The target is a putative DNA-binding ribbon-helix-helix protein from Alphaproteobacteria. The site on it is a mostly helical surface with an adjoining loop, and the binder is an antibody Fv.

Target sequence: MIRKHSVSLHGHRTSFSLEDAFYDELKSLAERNGKTLAQQIRIIDDTRRPEVNLSSAIRLAVLANMKDRLSQQGVA

Starting design: VH: EVQLVQSGAEVKKPGSSVKVSCKASGVTFTFDYMHWVRQAPGQGLEWIGEIDPENGKTNYNQKFKDRATLTVDKSTSTAYMELSSLRSEDTAVYYCARAKLTYTLLYLLDIWGQGTLVTVSS VL: DIQMTQSPSSVSASVGDRVTITCKASQGIRAALAWYQQKPGKSPKLLIYAGNNLHSGVPSRFSDSGSGTDFTLTISSLQPEDFATYFCQQSYLDPQTFGGGTKVEIK

Structure prediction before any mutation:
Amino acid sequence: MIRKHSVSLHGHRTSFSLEDAFYDELKSLAERNGKTLAQQIRIIDDTRRPEVNLSSAIRLAVLANMKDRLSQQGVA
Amino acid sequence: EVQLVQSGAEVKKPGSSVKVSCKASGVTFTFDYMHWVRQAPGQGLEWIGEIDPENGKTNYNQKFKDRATLTVDKSTSTAYMELSSLRSEDTAVYYCARAKLTYTLLYLLDIWGQGTLVTVSS
Amino acid sequence: DIQMTQSPSSVSASVGDRVTITCKASQGIRAALAWYQQKPGKSPKLLIYAGNNLHSGVPSRFSDSGSGTDFTLTISSLQPEDFATYFCQQSYLDPQTFGGGTKVEIK
Repeated sequence: MIRKHSVSLHGHRTSFSLEDAFYDELKSLAERNGKTLAQQIRIIDDTRRPEVNLSSAIRLAVLANMKDRLSQQGVA
Repeated sequence: EVQLVQSGAEVKKPGSSVKVSCKASGVTFTFDYMHWVRQAPGQGLEWIGEIDPENGKTNYNQKFKDRATLTVDKSTSTAYMELSSLRSEDTAVYYCARAKLTYTLLYLLDIWGQGTLVTVSS
Repeated sequence: DIQMTQSPSSVSASVGDRVTITCKASQGIRAALAWYQQKPGKSPKLLIYAGNNLHSGVPSRFSDSGSGTDFTLTISSLQPEDFATYFCQQSYLDPQTFGGGTKVEIK
């Protein structure tokens, strides 16, 4: 299920749309990094390339984390 | 452990080409982009380009687009950078560096080869 | 291309000093910036990125700050192993570009 979410970034309300599975992984990523969900989204928004919208950037961050975890298991 | 090992130093004449190799070990070669960066003696760093070892797709700094060719050989986990029409100002140490995409969405150059000195002189 | 201007080009400092290095982008890059350390004859090493994300094994005396165009790397108490050249790098837009470097020398 894709759902619309709102978050405050740098004092402005911003919305994004995300499938439940990706949203759950984003929450898990924030917890592992010791960050609030809003803090985690802010990092993603502040480092994404300009042609990548926030929803896509969040999906890419989740994917990158999963690839990194897989790579560490295979290398270690 | 060193995971990117580059080919040895080269001395070249102006107008010739050089091909530097970069062998990856102990890592999953296809998950991460390979970047090439050079450093002229006593100077800063200059990005040449990047290659996705999964599909061979390249992205070049426009300054080098006509002379640089990046390739990979997945079977040997080796990346190559070829620079043609060499000039004296191409004298530099050439580095390969692995760029890992992180959850911050930056491609961070976290593993570097030891560098390959290419000297261009007559 | 996005030009990255570092200052100062060199600094002489003593062990224990606070050292501040700045990096200025010719246009906004949000927080898409990383810092590298390079010692003579060695490859660069990733230090810190995207606002105080220390790379593995980098001591906490290193910090960075800034967003948009103005960025700062700070070494809170300089140690002997910190004498090196430091480079910033933007990866917001291609081509990726580096600052000209700041050499930190012993006084």

All structures and outcomes here are computed rather than measured, so each verdict on binding is a prediction drawn from a modeled interface. Binder residues carry H: for the heavy chain or L: for the light chain, and target residues have no prefix. Numbering is sequential along each chain.

At the start, CDR-H3 lies across the helices, with H:Y103 against L29, N33 and Q40, H:L105 against R48, A57, L60 and A61, and H:K100 in a salt bridge with D68. H:F31 touches L70. CDR-L1 meets D45 and D46, while CDR-L3 meets the loop residues R49 and P50. Each step alters the working design, the best so far, and is compared with it.

Step 1. What follows from L to D at position H:106 in CDR-H3 and D to S at position L:94 in CDR-L3?

Result: The variant ranks far lower and cannot be placed reliably on the target. Previously, H:L106 rests on T47 and L:D94 pairs with R49. Charging a nonpolar contact and removing a salt bridge could both be costly.

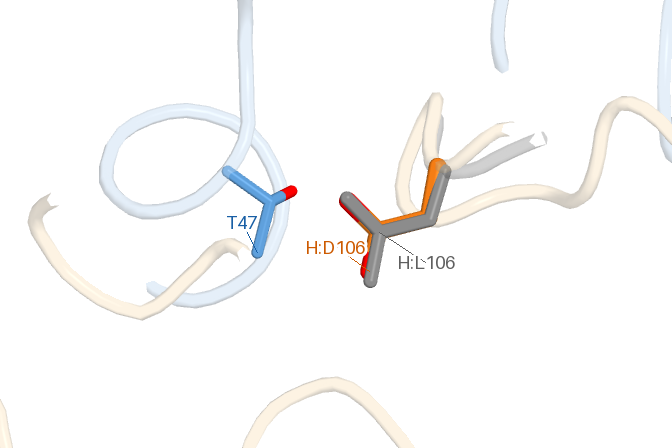
L to D at position H:106 beside T47, with the old side chain gray, the new one orange and the target blue. Each close-up shows one of several predicted models, with close polar atoms joined by dashes; the discussion ignores those that don't recur across predictions.

Step 2. How do T to I at position H:102 and L to Q at position H:105, both in CDR-H3, fare?

Result: This pair ranks higher and becomes the working design. H:Q105 keeps the leucine's neighbors, adds I44 and T47, and hydrogen bonds to the A57 backbone. The L:S91 backbone also gains a bond to R49. H:102 only grazes A64 either way, but its substitution may still contribute.

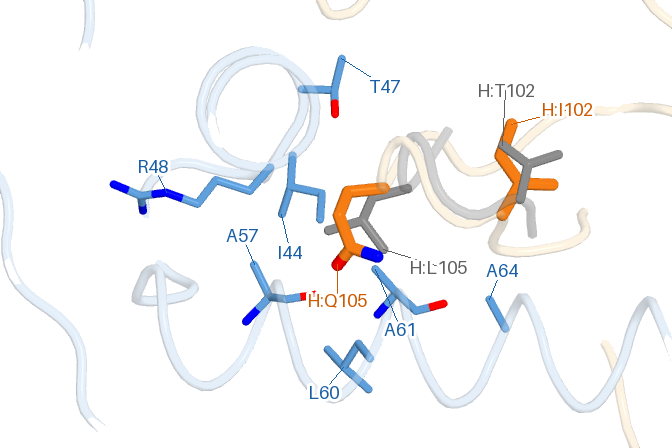
The substitutions at H:102 and H:105, with I44, T47, A57 and A64.

Step 3. What about F to K at position H:31 in CDR-H1 with A to H at position L:32 in CDR-L1?

Result: The design ranks much lower, and no dependable complex emerges. Lysine replaces a ring lying against K67, which could bring like charges together. Histidine may crowd D46 and T47, which the alanine just brushes.

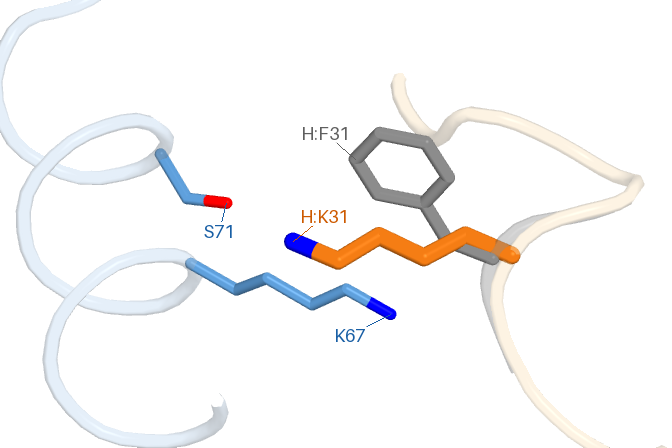
F to K at position H:31, laid onto the earlier pose, near K67 and S71.

Step 4. What do Y to A at position H:103 and Q to T at position H:105 do?

Result: The rank is about level, so the working design stays. H:A103 gives up the ring's packing on L29, N33 and Q40, but its backbone bonds to Q40. H:T105 hydrogen bonds to T47 and the backbones of I44 and R48, perhaps offsetting the missing ring.

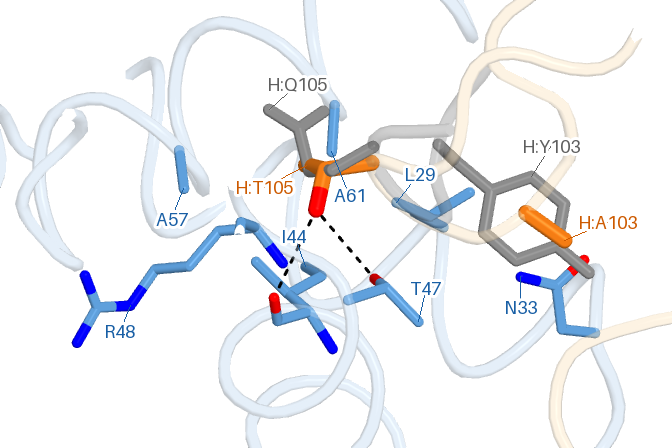
The substitutions at H:103 and H:105, with L29, N33, I44, T47 and R48.

Step 5. Where do Y to F at position H:103 and R to K at position L:30 leave the design?

Result: It ranks higher, and both substitutions carry forward. Lacking the hydroxyl, H:F103 rests on N33 and bonds to Q40 through its backbone. L:K30 keeps the arginine's contacts with the acidic D45 and D46, and remains near the positive R48. New packing of H:T104 on T47 and H:Y107 on R49 suggests a better-seated loop.

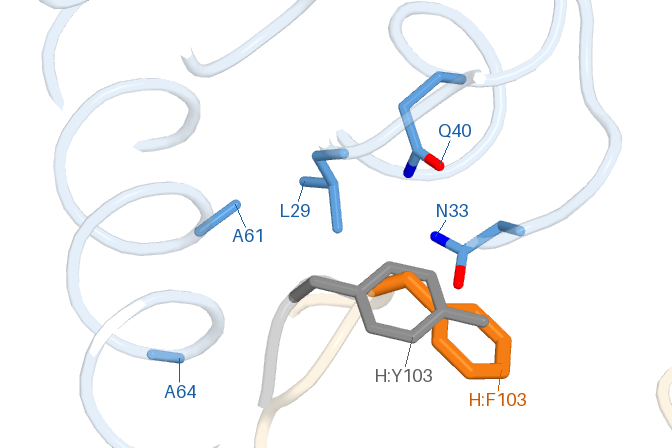
Y to F at position H:103, with L29, N33 and Q40.

Step 6. What happens with F to T at position H:103 and S to K at position L:91 in CDR-L3?

Result: Together they rank lower. H:T103 trades N33 and the Q40 bond for L29, A64 and N65, and the packing just gained by H:T104 and H:Y107 disappears. L:K91, like the serine, hardly reaches R49, though its positive charge may be unwelcome there.

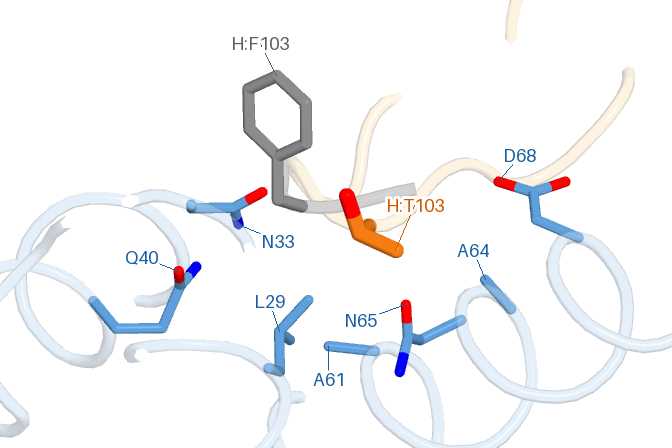
F to T at position H:103, with L29, N33, Q40, A64 and N65.

Step 7. How does the design respond to T to F at position H:104 and A to K at position L:31?

Result: It ranks far lower. H:104 leaves I43 and T47 for L60, L63 and A64, and its neighbors lose their backbone bonds to Q40 and T47. L:K31 retains the D46 contacts, so the likelier cause is a bulky ring displacing CDR-H3.

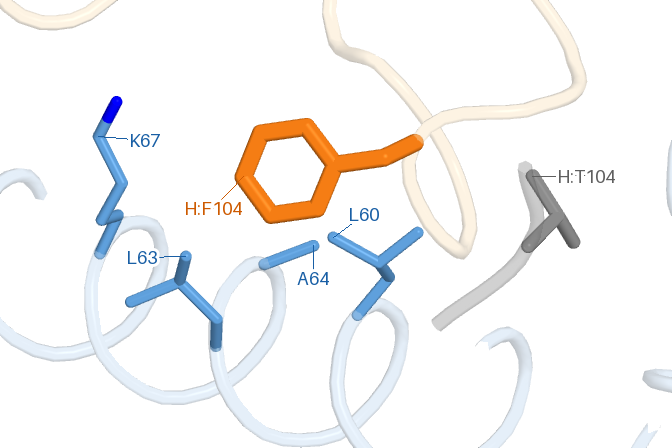
T to F at position H:104, with the old binder laid onto the new pose, near L60, L63 and A64.

Step 8. What comes of F to G at position H:31 and Q to Y at position L:96 in CDR-L3?

Result: This variant ranks much lower. L:Y96 packs against R49 and hydrogen bonds to it, where glutamine scarcely touches. Glycine, however, has no side chain to replace the ring on K67 and L70, and that loss may outweigh the gain.

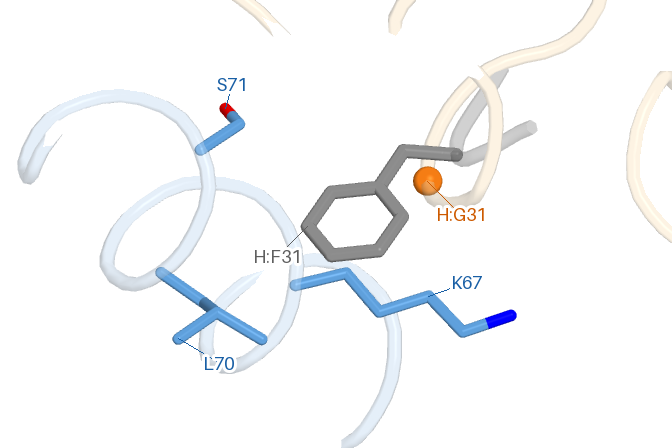
F to G at position H:31, with K67, L70 and S71.

Step 9. What is the effect of F to Y at position H:103 with K to T at position L:30?

Result: The pair ranks far lower, leaving no trustworthy pose to inspect. Earlier working designs tolerate H:Y103, so suspicion falls on L:30. Threonine lacks the reach and positive charge that lysine brings to D45 and D46.

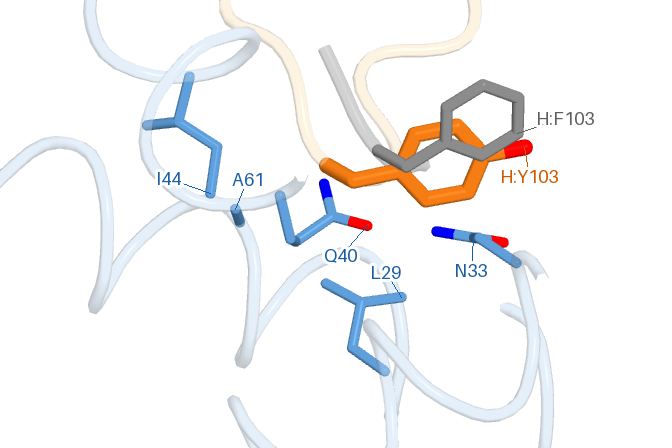
F to Y at position H:103, with L29, N33 and Q40.

Step 10. How do F to L at position H:31 and S to G at position L:91 compare?

Result: They rank far lower, and the binder's placement is uncertain. Leucine is nonpolar but may not match a flat ring against K67 and L70. The serine has little contact with R49 to lose, although glycine could loosen CDR-L3.

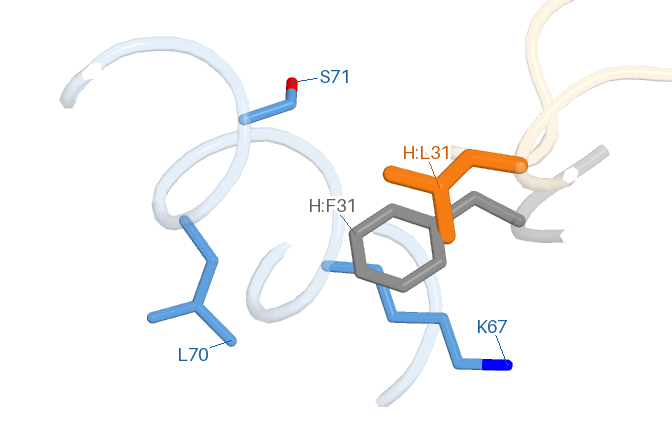
F to L at position H:31, with K67, L70 and S71.

Step 11. What follows from Q to V at position H:105 and Y to P at position H:107 in CDR-H3?

Result: The variant ranks higher and takes over as the working design. H:V105 keeps the backbone bond to T47 and the packing on T47 and R48, exchanging A57 for A61. H:P107 lets go of R49, while H:F103 gains L29 and R32, and H:L101 gains A64. Compact valine may suit this partly nonpolar patch, and proline may stiffen the loop, but their effects cannot be separated.

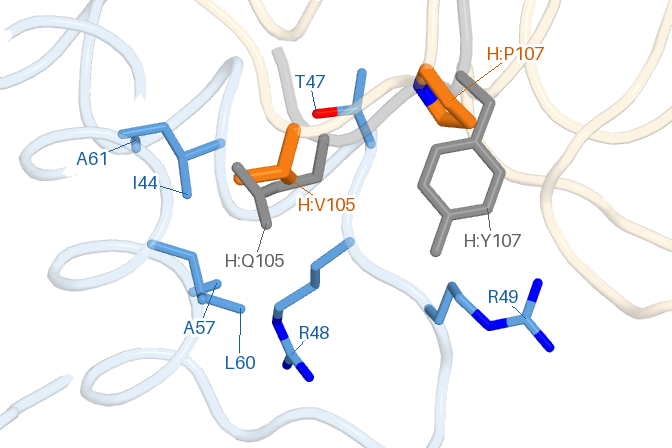
The substitutions at H:105 and H:107, with T47, R48, R49, A57 and A61.

Step 12. What about V to L at position H:105 with L to R at position L:93?

Result: This combination ranks lower. H:L105 adds A57 and L60, L:93 stays on P50, and H:F103 swaps R32 for K35 and I43. The contacts offer no clear reason for the drop.

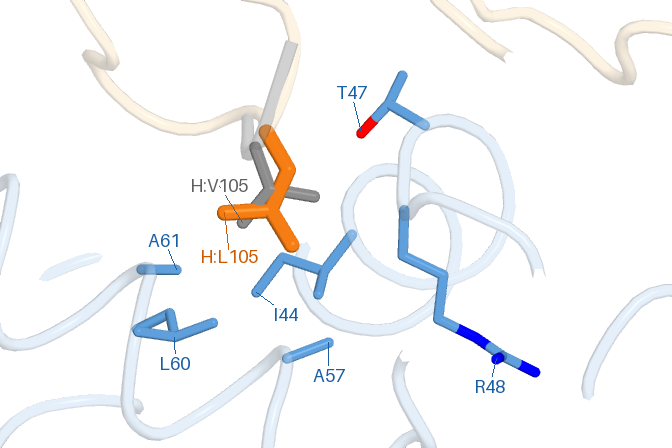
V to L at position H:105, with T47, R48, A57, L60 and A61.

Step 13. What do L to F at position L:93 and D to F at position L:94 do?

Result: The design ranks lower. L:F93 still covers P50, but L:F94 merely leans on R49 where aspartate forms a salt bridge. Extra packing appears elsewhere, which suggests that the charge pair is worth more than added surface.

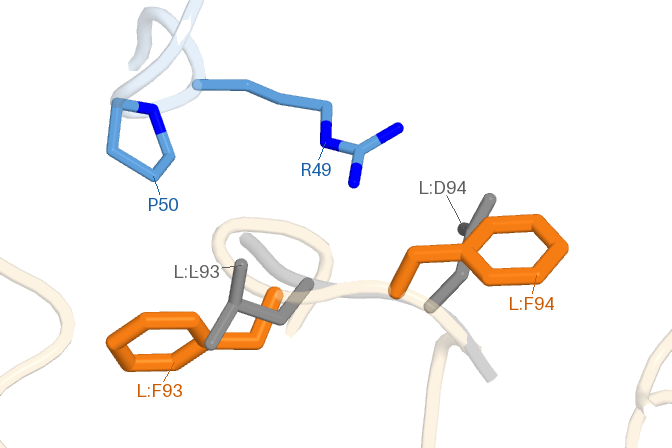
The substitutions at L:93 and L:94, with R49 and P50.

Step 14. Where do V to Q at position H:105 and A to K at position L:31 lead?

Result: They rank lower than the working design. H:Q105 shifts from A61 back to A57, H:L101 loses A64, and H:F103 loses L29 and R32. L:31 holds on to D46. The packing from step 11 is undone with proline still present, hinting that valine supports it, though the lysine may share the blame.

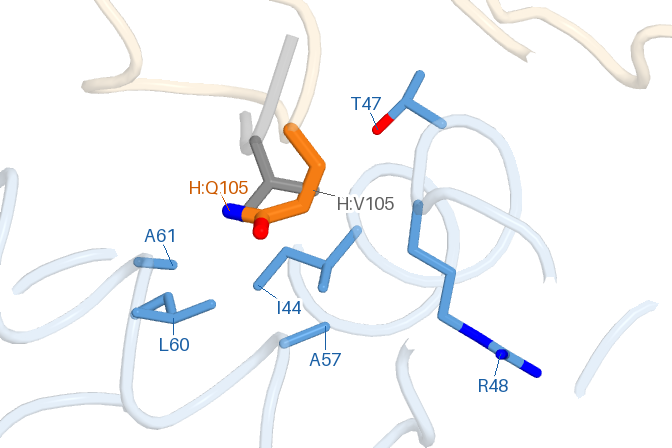
V to Q at position H:105, with T47, R48, A57 and A61.

Step 15. How do F to A at position H:31 and Y to V at position L:92 fare?

Result: A much lower rank follows. H:A31 loses K67 and L70 and only skims S71, while L:V92 trades packing on P50 for a backbone bond to R49. H:K100 and H:F103 also lose packing. Removing either ring could account for the fall.

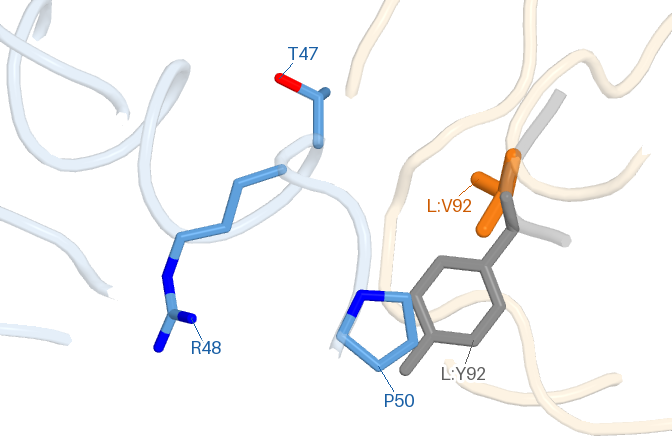
Y to V at position L:92, with T47, R48 and P50.

Step 16. What happens with F to S at position H:103 and I to R at position L:29 in CDR-L1?

Result: The variant ranks far lower. Serine keeps the backbone bond to Q40 but loses the ring's contacts with L29, R32 and N33. L:29 gives up its faint touch on D46, and L:A31 detaches from D46 too, so arginine may be distorting CDR-L1.

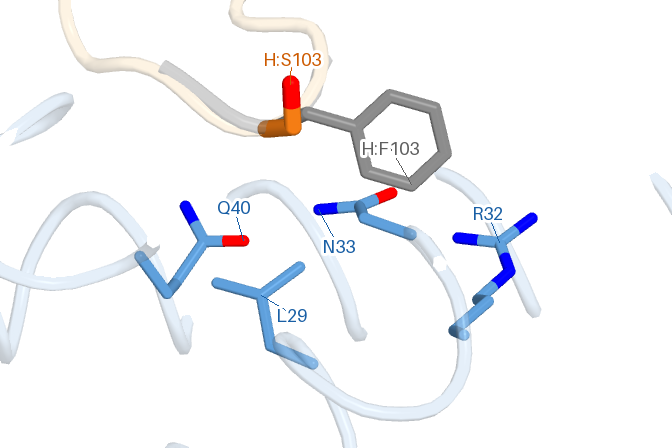
F to S at position H:103, with L29, R32, N33 and Q40.

Step 17. What comes of T to I at position H:104 and S to F at position L:91?

Result: Together they rank much lower. H:I104 moves from I43 and T47 to L60, and H:V105 loses its bond to T47. L:F91 now lies against T47, whereas serine only grazes R49. The shift echoes step 7, and either larger side chain could be pushing CDR-H3 aside.

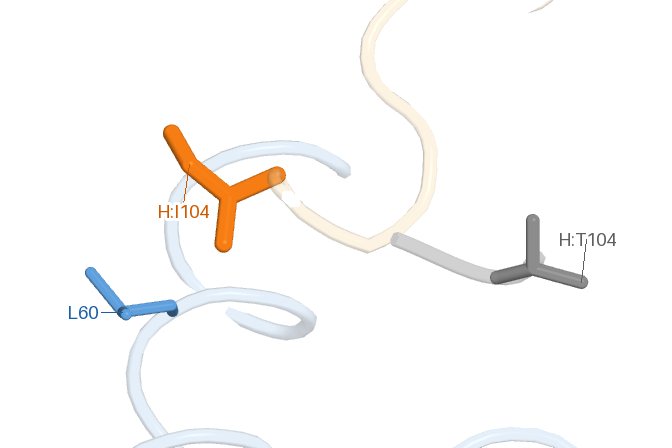
T to I at position H:104, with the old binder laid onto the new pose, near L60.

Step 18. What is the effect of L to D at position H:101 in CDR-H3 with A to L at position L:31?

Result: The pair ranks far lower. H:D101 barely reaches A64, a nonpolar partner probably better suited to leucine, and H:F103 loses L29 and R32. L:L31 keeps the D46 contacts, although its bulk may also matter.

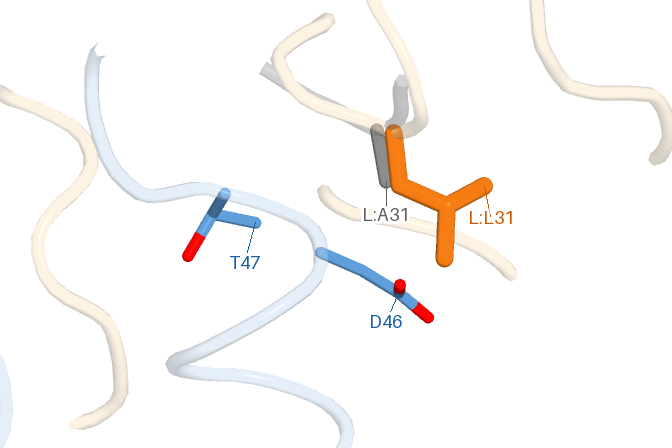
A to L at position L:31, with D46 and T47.

The best design overall is the working design from step 11, which ranks far higher than the start. It carries H:I102, H:F103, H:V105, H:P107 and L:K30, and its interface is predicted with moderate confidence.

Final design: VH: EVQLVQSGAEVKKPGSSVKVSCKASGVTFTFDYMHWVRQAPGQGLEWIGEIDPENGKTNYNQKFKDRATLTVDKSTSTAYMELSSLRSEDTAVYYCARAKLIFTVLPLLDIWGQGTLVTVSS VL: DIQMTQSPSSVSASVGDRVTITCKASQGIKAALAWYQQKPGKSPKLLIYAGNNLHSGVPSRFSDSGSGTDFTLTISSLQPEDFATYFCQQSYLDPQTFGGGTKVEIK

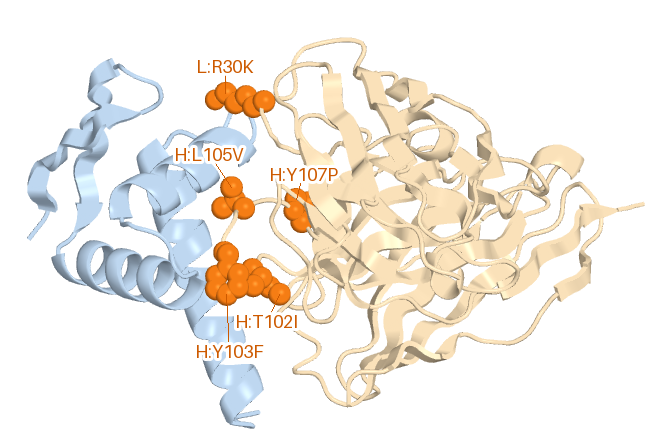
The final complex, with the target pale blue, the binder pale orange and side chains that differ from the start as orange spheres.

Because the substitutions come in pairs, preferences at single positions are inferences. The predictions favor a closely fitted CDR-H3, with nonpolar H:L101 on A64, small H:T104 on I43 and T47, compact H:V105 against T47, R48 and A61, and H:L106 on T47. They lean toward phenylalanine at H:103 against L29, R32 and N33, although alanine there matches tyrosine when paired with H:T105.

Around that loop, they favor aromatic rings at H:31 for K67 and L70 and at L:92 for P50. They also favor complementary charges: positive at H:100 for D68, positive at L:30 near D45 and D46, and negative at L:94 for R49. The changes to avoid, on these predictions, are replacing H:F31, putting aspartate at H:101 or H:106, removing the charge at L:30 or L:94, and enlarging H:104, L:31 or L:91.